# Designing a minibinder for an acyl-CoA thioesterase

The target is an acyl-CoA thioesterase from Actinomycetota.

Target sequence: MGGVCSQPAVPQADGWFSWQLRVGFAETDAQRIVHHAEYLVYMEEARCELVRALGVPYKLLEERGVNLVVTRADLIYKAPAVYDDLLRVRTRVGCVRSREVVFEYRIEHADSGRLLVEGVTQHVFVDRDLKAIRAPEWAVSALVHINSD

Starting binder: GKEKEKRKKAIRKEMDEYYKEHLKEVKPYQDEWNELKKKLNEIEDLEDSESEKNKKKKKELRKKMEEIDKILNEMWDEDIKKYYELNEELNQ

Predicted complex (target, then binder):
């Protein structure tokens, strides 16, 4: 995975969580530009840290017989990232339905705030046999991040 | 080239159209499930919720909800299958 993989996601205003990485040479082509497919990997890492911060890390889901399978990914590439850039991947839960969760992403240059990629992924809750299931209430509760003041 | 880009655009359009129709087909089943859940919750809030009459009503509601869930699960299984078929074509 590109950059530093073990950092936690940091909550931000407006419900977004921030996760950072440094672009590694292996993720780039001969012109030091990040391959488009690598952005999906960055988004996956950020999503993993987001759900961990919400209390439902992928390990917990798996232990309880639940998985999330990607069923749609839409990316809009605004500007390229290059080797050694520090990137901020902002991620949030867009919505949770009976069998689906949608995540939203913004990948930015960390120093300037320049938007590089916008993304959305859609996931279906499945069991260990990869058959669709109703999202468990405990998972929905965590993903719908309910703050009481 | 241009032919590959046109094909990819067409596949993405098919994915979007399928998903929209899928959600339309799911909605009446999910709405019925939500109504049954509401009725179940109303009974669970009653002082005599555990009477034999109300236990029977709750059992009937849960059975109907399970039948709807089986239908919904199959519809979402088909959504997953359709996505992977089209995604495979997209990456050719």
């Amino acid at each position: 995975m590109g950059g530093v993989c073990s950092q936690p996601a940091v909550p931000q205003a407006d419900g977004w969580f921030s996760w950072q990485l440094r672009v590694g040479f292996a993720e780039t082509d001969a012109q030091r530009i990040v391959h488009h497919a690598e952005y999906l990997v960055y988004m996956e890492e950020a999503r993993c840290e987001l759900v961990r911060a919400l209390g439902v890390p992928y390990k917990l889901l798996e232990e309880r017989g639940v998985n999330l399978v990607v069923t749609r990914a839409d990316l809009i590439y605004k500007a390229p990232a290059v080797y050694d850039d520090l990137l901020r991947v902002r991620t949030r839960v867009g919505c949770v339905r009976s069998r689906e969760v949608v995540f939203e992403y913004r990948i930015e240059h960390a120093d300037s705030g320049r938007l590089l990629v916008e993304g959305v992924t859609q996931h279906v809750f499945v069991d260990r046999d990869l058959k669709a299931i109703r999202a468990p209430e405990w998972a929905v509760s965590a993903l719908v991040h309910i703050n009481s003041d | 080239g241009k032919e590959k880009e046109k094909r990819k655009k067409a596949i993405r359009k098919e994915m979007d159209e399928y998903y929209k129709e899928h959600l339309k087909e799911v909605k009446p089943y999910q709405d019925e499930w939500n109504e049954l859940k509401k009725k179940l919750n109303e009974i669970e809030d009653l002082e005599d919720s555990e009477s034999e009459k109300n236990k029977k009503k709750k059992k009937e509601l849960r059975k109907k909800m399970e039948e709807i869930d089986k239908i919904l699960n199959e519809m979402w299984d088909e959504d997953i299958k359709k996505y992977y078929e089209l995604n495979e074509e997209l990456n050719q």

Every structure and binding outcome here comes from computation rather than experiment.

## Y19F, D79T and Y84D

With Y19F, D79T and Y84D in place, predicted binding is far weaker than for the starting design, our first template. The mutant has no reliable docked structure.

In the template, the binder's Tyr19 hydrogen-bonds to target Arg97 and Glu100, Asp79 forms a salt bridge with target Arg72, and Tyr84 grazes target Val69 and Val70. The substitutions remove a hydroxyl, neutralize one charge and add another, so the blame cannot be assigned to just one.

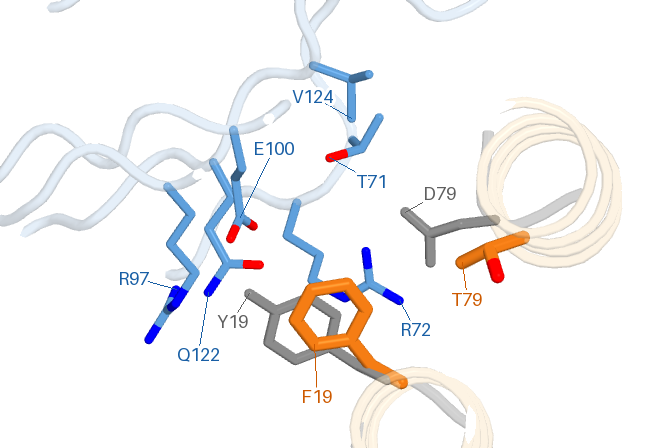
Y19F and D79T overlaid on the template's pose near target Arg72, Arg97 and Glu100, with old side chains gray, new ones orange and target residues blue. In every panel, a dashed line is a polar contact in that particular model; some don't hold up in repeat predictions, and the text doesn't count them.

## L72F

Binding-wise, the L72F mutant is predicted to be badly impaired. Leu72, on the binder's second helix, rests against target Arg99, whose long side chain offers a partly nonpolar surface. Phenylalanine is also hydrophobic, but its rigid ring may not fit. With no dependable placement for the mutant, that remains a guess.

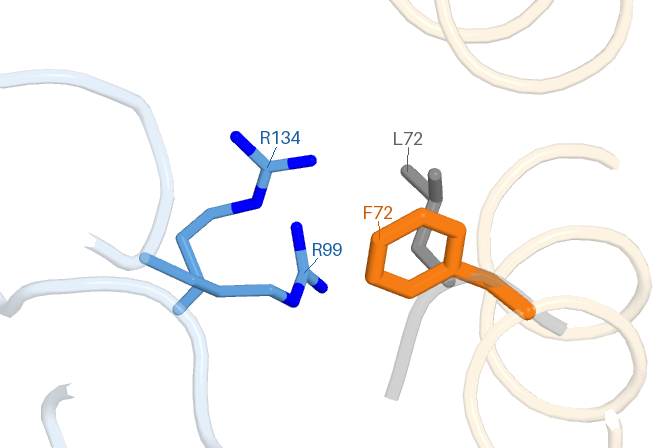
L72F overlaid on the template's pose, beside target Arg99 and Arg134.

## M15Q, N73F and Y84H

Were the binder to take on M15Q, N73F and Y84H, the expected result would be a large loss of binding. The mutant cannot be docked with confidence. Its Met15 and Tyr84 predecessors only skim the target, whereas Asn73 hydrogen-bonds to target Arg99 and touches Ala132. Phenylalanine cannot make that bond, which makes N73F a suspect, though the other two substitutions may contribute.

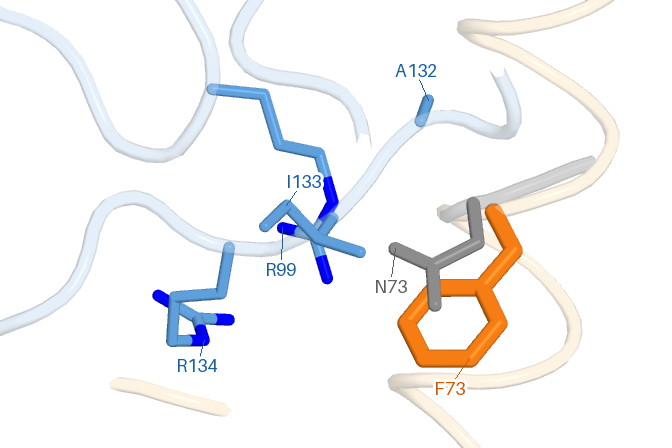
N73F overlaid on the template's pose, near target Arg99, Ala132 and Arg134.

## Y84R

With Y84R, the binder's predicted hold on the target loosens sharply, and its position becomes uncertain. Tyr84 makes only glancing contact with target Val69 and Val70, too little to explain the drop. A positive charge may be unwelcome beside these valines, or the tyrosine may help support the binder itself.

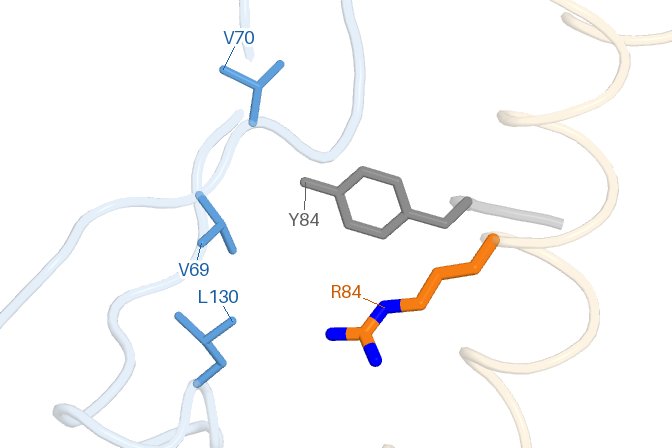
Y84R overlaid on the template's pose, near target Val69, Val70 and Leu130.

## Y83F

With Y83F in place, modelled binding is stronger than for the template. Tyr83, on the binder's second helix, lies against target Thr71. Phe83 keeps that contact and adds target Arg72, which the binder's Met15 now also leans on.

The tyrosine hydroxyl had no hydrogen bond to the target, so removing it plausibly lets the ring settle against the strand without burying an unpaired polar group. This mutant becomes the template.

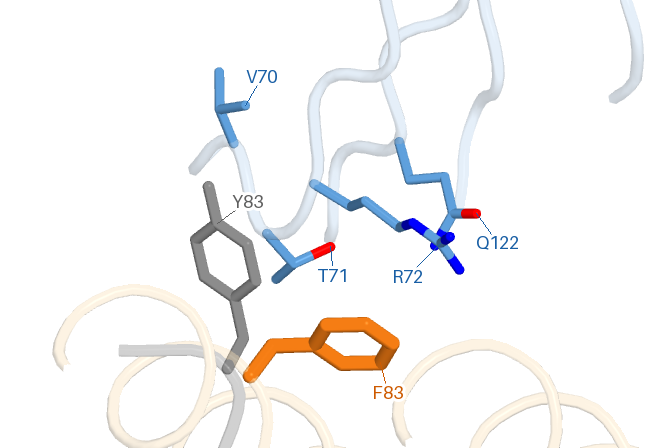
Y83F beside target Val70, Thr71, Arg72 and Gln122.

## W33Y

In binding terms, the W33Y mutant is predicted to be impaired. Trp33, on the binder's first helix, lies against target Arg134. Tyr33 stays in contact and adds a hydrogen bond, but the binder's Gln30 loses its own bond to that arginine. One bond is traded for another, and tryptophan's broader ring probably makes the better platform for the positive charge. Trp33 stays.

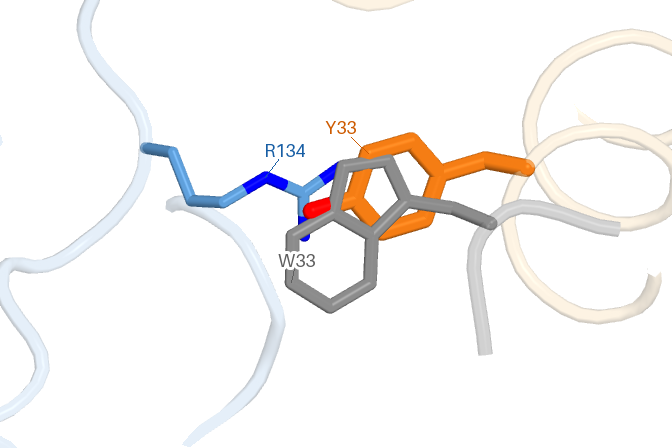
W33Y next to target Arg134.

## N73E

If the binder took on N73E, the predicted result would be a steep loss of binding. The template's Asn73 hydrogen-bonds to target Arg99, and glutamate might seem a natural partner for an arginine. Yet no trustworthy complex emerges. The longer side chain may not fit, or its charge may repel the binder's Asp69 and Asp77, each a helical turn away.

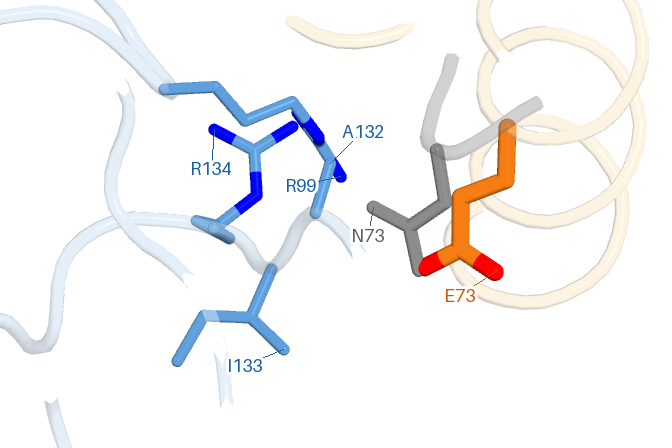
N73E overlaid on the template's pose, near target Arg99, Ala132 and Arg134.

## L23I

With L23I, the binder's computed grip loosens greatly. Leu23, on the first helix, nestles against target Arg97, while Ile23 loses that contact and only brushes target Glu100. The two side chains have the same atoms, but isoleucine branches closer to the backbone, which seems to be the wrong shape for reaching this arginine.

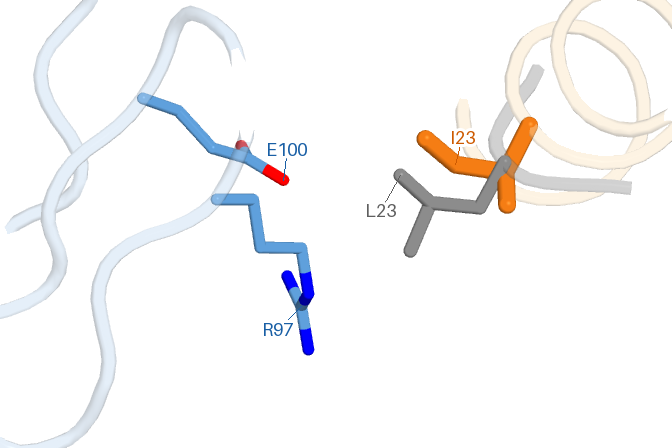
L23I near target Arg97 and Glu100.

## D77M

With D77M in place, predicted binding is much weaker than for the template. The binder's Asp77 hydrogen-bonds to the backbone of Ala132, in a target loop. Met77 lies against Lys131 and Ala132 of that loop but gives up the bond.

Elsewhere, the binder's Tyr84 gains contact with target Val69 and a hydrogen bond to the Val70 backbone, while Met15 slips off target Arg72. The gains apparently cannot make up for the losses, suggesting that the loop needs a polar partner.

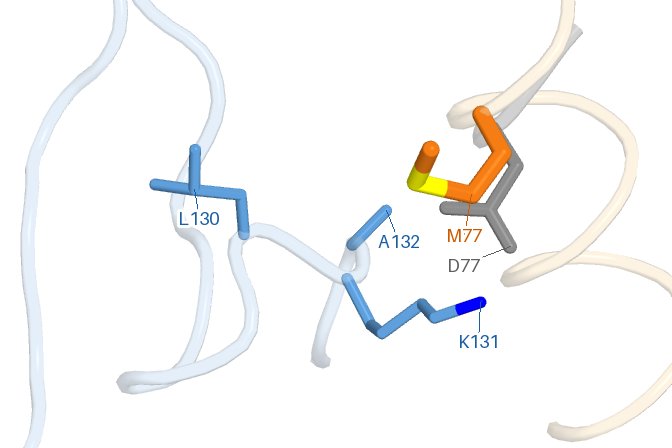
D77M beside target Leu130, Lys131 and Ala132.

## D79E

Binding-wise, the D79E mutant is expected to be severely impaired. In this template, Asp79 no longer has the starting design's salt bridge and merely skims target Thr71 and Val124. Glu79 does the same. The only notable change is that the binder's Met15 loses contact with target Arg72, so the contacts leave the size of the drop largely unexplained.

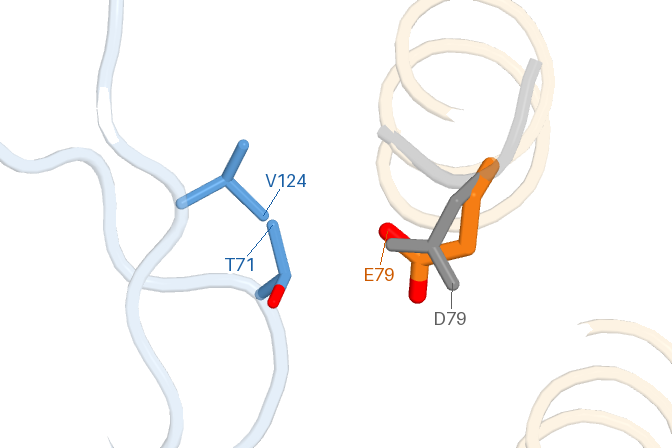
D79E near target Thr71 and Val124.

## R12Q

Were the binder to adopt R12Q, the predicted result would be a major loss of binding. Arg12, on the first helix, lightly touches target Arg72 and Asp74. Gln12 makes no lasting contact, and the binder's Met15 again comes away from Arg72. A long, positive side chain may help hold this edge of the interface through attraction to Asp74, even without a salt bridge.

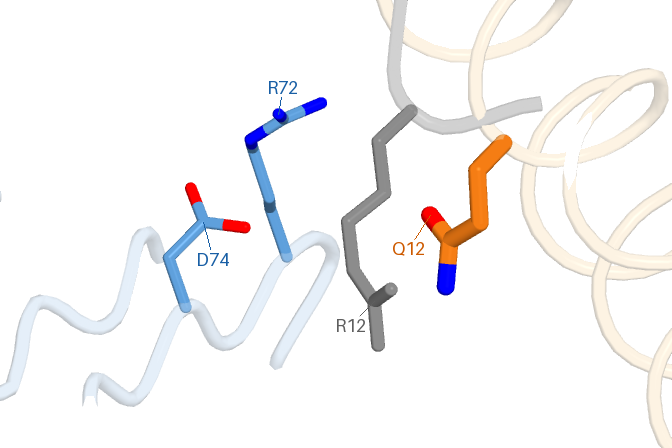
R12Q near target Arg72 and Asp74.

## L72D, N73M and F83L

With L72D, N73M and F83L, the modelled hold on the target loosens markedly. Asp72 replaces leucine's nonpolar contact with a salt bridge to target Arg99 and a hydrogen bond to Ser98. Met73 touches Arg99 but lacks asparagine's hydrogen bond, and Leu83 keeps target Thr71 while losing Arg72.

The binder's Tyr19 also shifts from target Glu100 toward Thr71 and Arg72, and its Gln30 lets go of target Arg134. No single substitution can be blamed, but a new salt bridge clearly does not guarantee a better prediction.

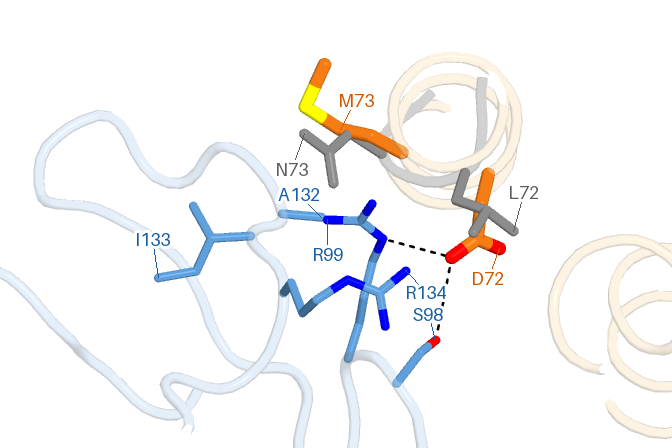
L72D and N73M near target Ser98, Arg99, Ala132 and Arg134.

## Y19K, D77N and D79H

With Y19K, D77N and D79H in place, predicted binding is stronger than for the template. Tyr19 hydrogen-bonded to target Arg97 and Glu100 and lay against Glu100 and Gln122. Lys19 instead forms a salt bridge with Glu100 and a hydrogen bond with Gln122.

Asn77 preserves aspartate's bond to the target's Ala132 backbone and adds contact with Lys131. His79, like Asp79, only grazes the target, now including Glu100. Adding a positive charge and removing negative ones may suit the surroundings of Glu100, though this mutant cannot separate the effects. All three substitutions pass into the new template.

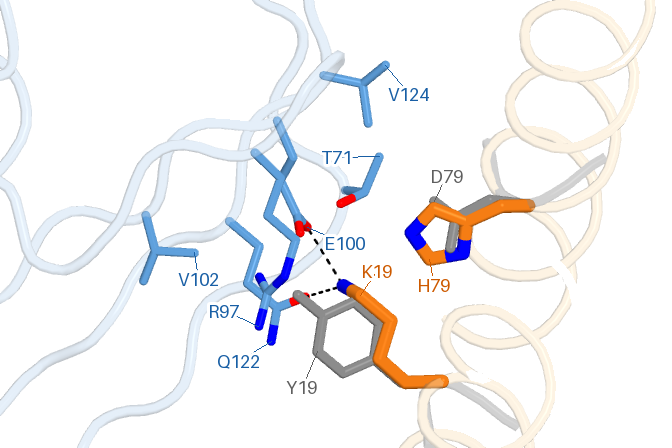
Y19K and D79H near target Thr71, Arg97, Glu100, Gln122 and Val124.

## R12K

As for binding, the R12K mutant is predicted to be essentially unchanged. The binder's Arg12 brushes target Arg72 and Asp74, while Lys12 brushes only Arg72. Set beside R12Q, this suggests that length and positive charge matter more here than any particular contact. The template keeps Arg12.

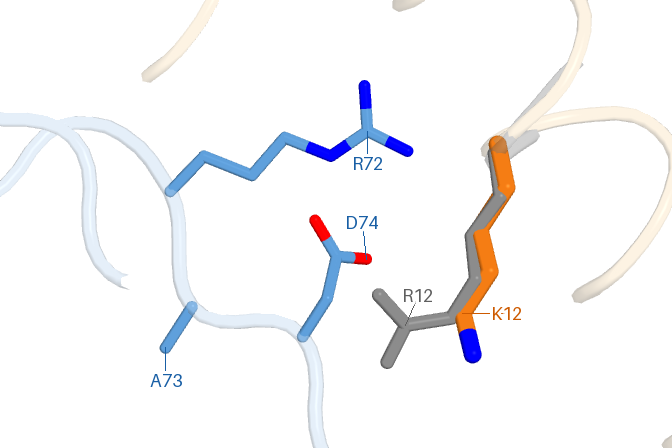
R12K near target Arg72, Ala73 and Asp74.

## R12H, L72Y and I80K

If the binder took on R12H, L72Y and I80K, the computed result would be a large loss of binding. The binder docks differently altogether. His12 leaves target Arg72 and Asp74 for faint contact with Glu137 and Ser141. Tyr72 sits against target Pro11, Gln12 and Ala13 instead of Arg99, and Lys80 skims target Ala53, where Ile80 had rested on Val124.

A charge at a hydrophobic contact, a bulkier residue at 72 and a shorter one at 12 could each disfavor the original arrangement.

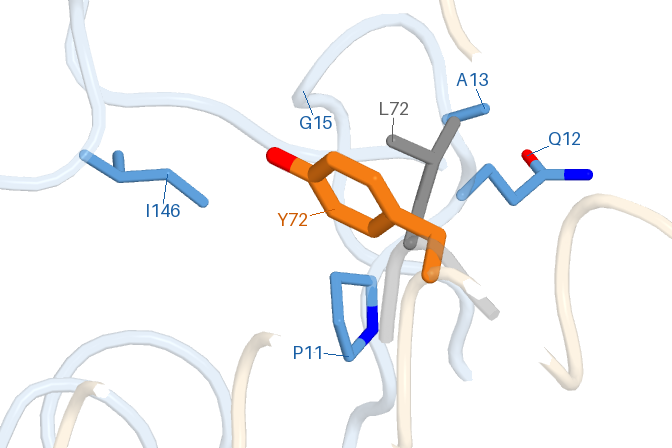
L72Y near target Pro11, Gln12 and Ala13, with the old binder overlaid on the new pose.

## N77D

With N77D, the binder's predicted hold loosens drastically, and no convincing complex is found. The template's Asn77 touches target Lys131 and hydrogen-bonds to the Ala132 backbone. Aspartate made that same bond in earlier templates, so the preference appears to depend on context. Asparagine matters alongside Lys19 and His79, though the contacts do not show why.

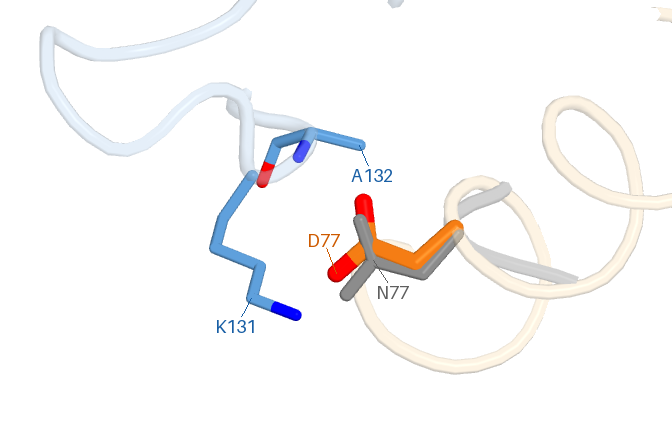
N77D overlaid on the template's pose, beside target Lys131 and Ala132.

## The final design

The best design carries Y19K, D77N, D79H and Y83F. It is predicted to bind far better than the starting design, with a confidently modelled interface.

Final binder: GKEKEKRKKAIRKEMDEYKKEHLKEVKPYQDEWNELKKKLNEIEDLEDSESEKNKKKKKELRKKMEEIDKILNEMWNEHIKKFYELNEELNQ

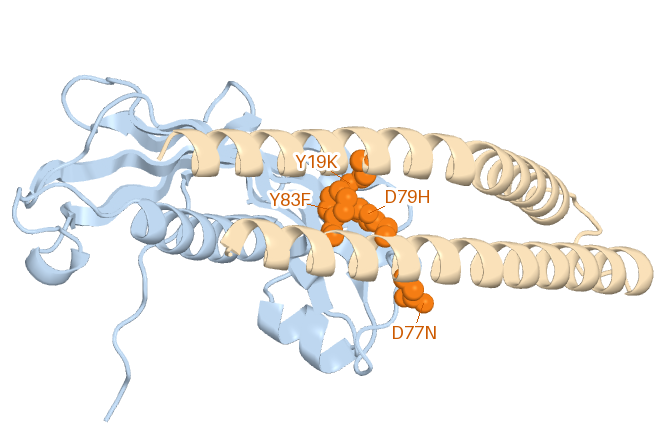
The final complex, with the target pale blue, the binder pale orange and side chains that differ from the start as orange spheres.

## What this target wants

The predictions favor a binder that meets the target's exposed arginines with well-shaped nonpolar side chains and nearby polar partners. Target Arg99 lies against the binder's Leu72 and Trp76 and bonds to Asp69 and Asn73. Target Arg134 takes Trp33, Gln30 and Asp69, while Arg97 takes Leu23. Target Arg72 contacts Met15 and Phe83 and forms a salt bridge with Asp16.

Along the target's strands, the favored design puts hydrophobic Trp76 and Ile80 on Val124, a ring without a hydroxyl at 83 beside Thr71, and Asn87 on the Thr71 backbone. Positive Lys19 and Lys37 pair with target Glu100 and Glu137. The binder's position 77 suits a short, polar side chain that bonds to the target's Ala132 backbone, with asparagine preferred once Lys19 and His79 are present. Position 12 accepts arginine or lysine. Some of these residues, including Asp69 and Trp76, were never varied, so their roles rest on modelled contacts alone.

The predictions argue against isoleucine at 23, tyrosine at 33, phenylalanine at 72, glutamate at 73 or 79, methionine at 77, glutamine at 12 and arginine at 84. Even conservative substitutions and lightly touching positions call for care, and a new bond should be weighed against the contacts it displaces.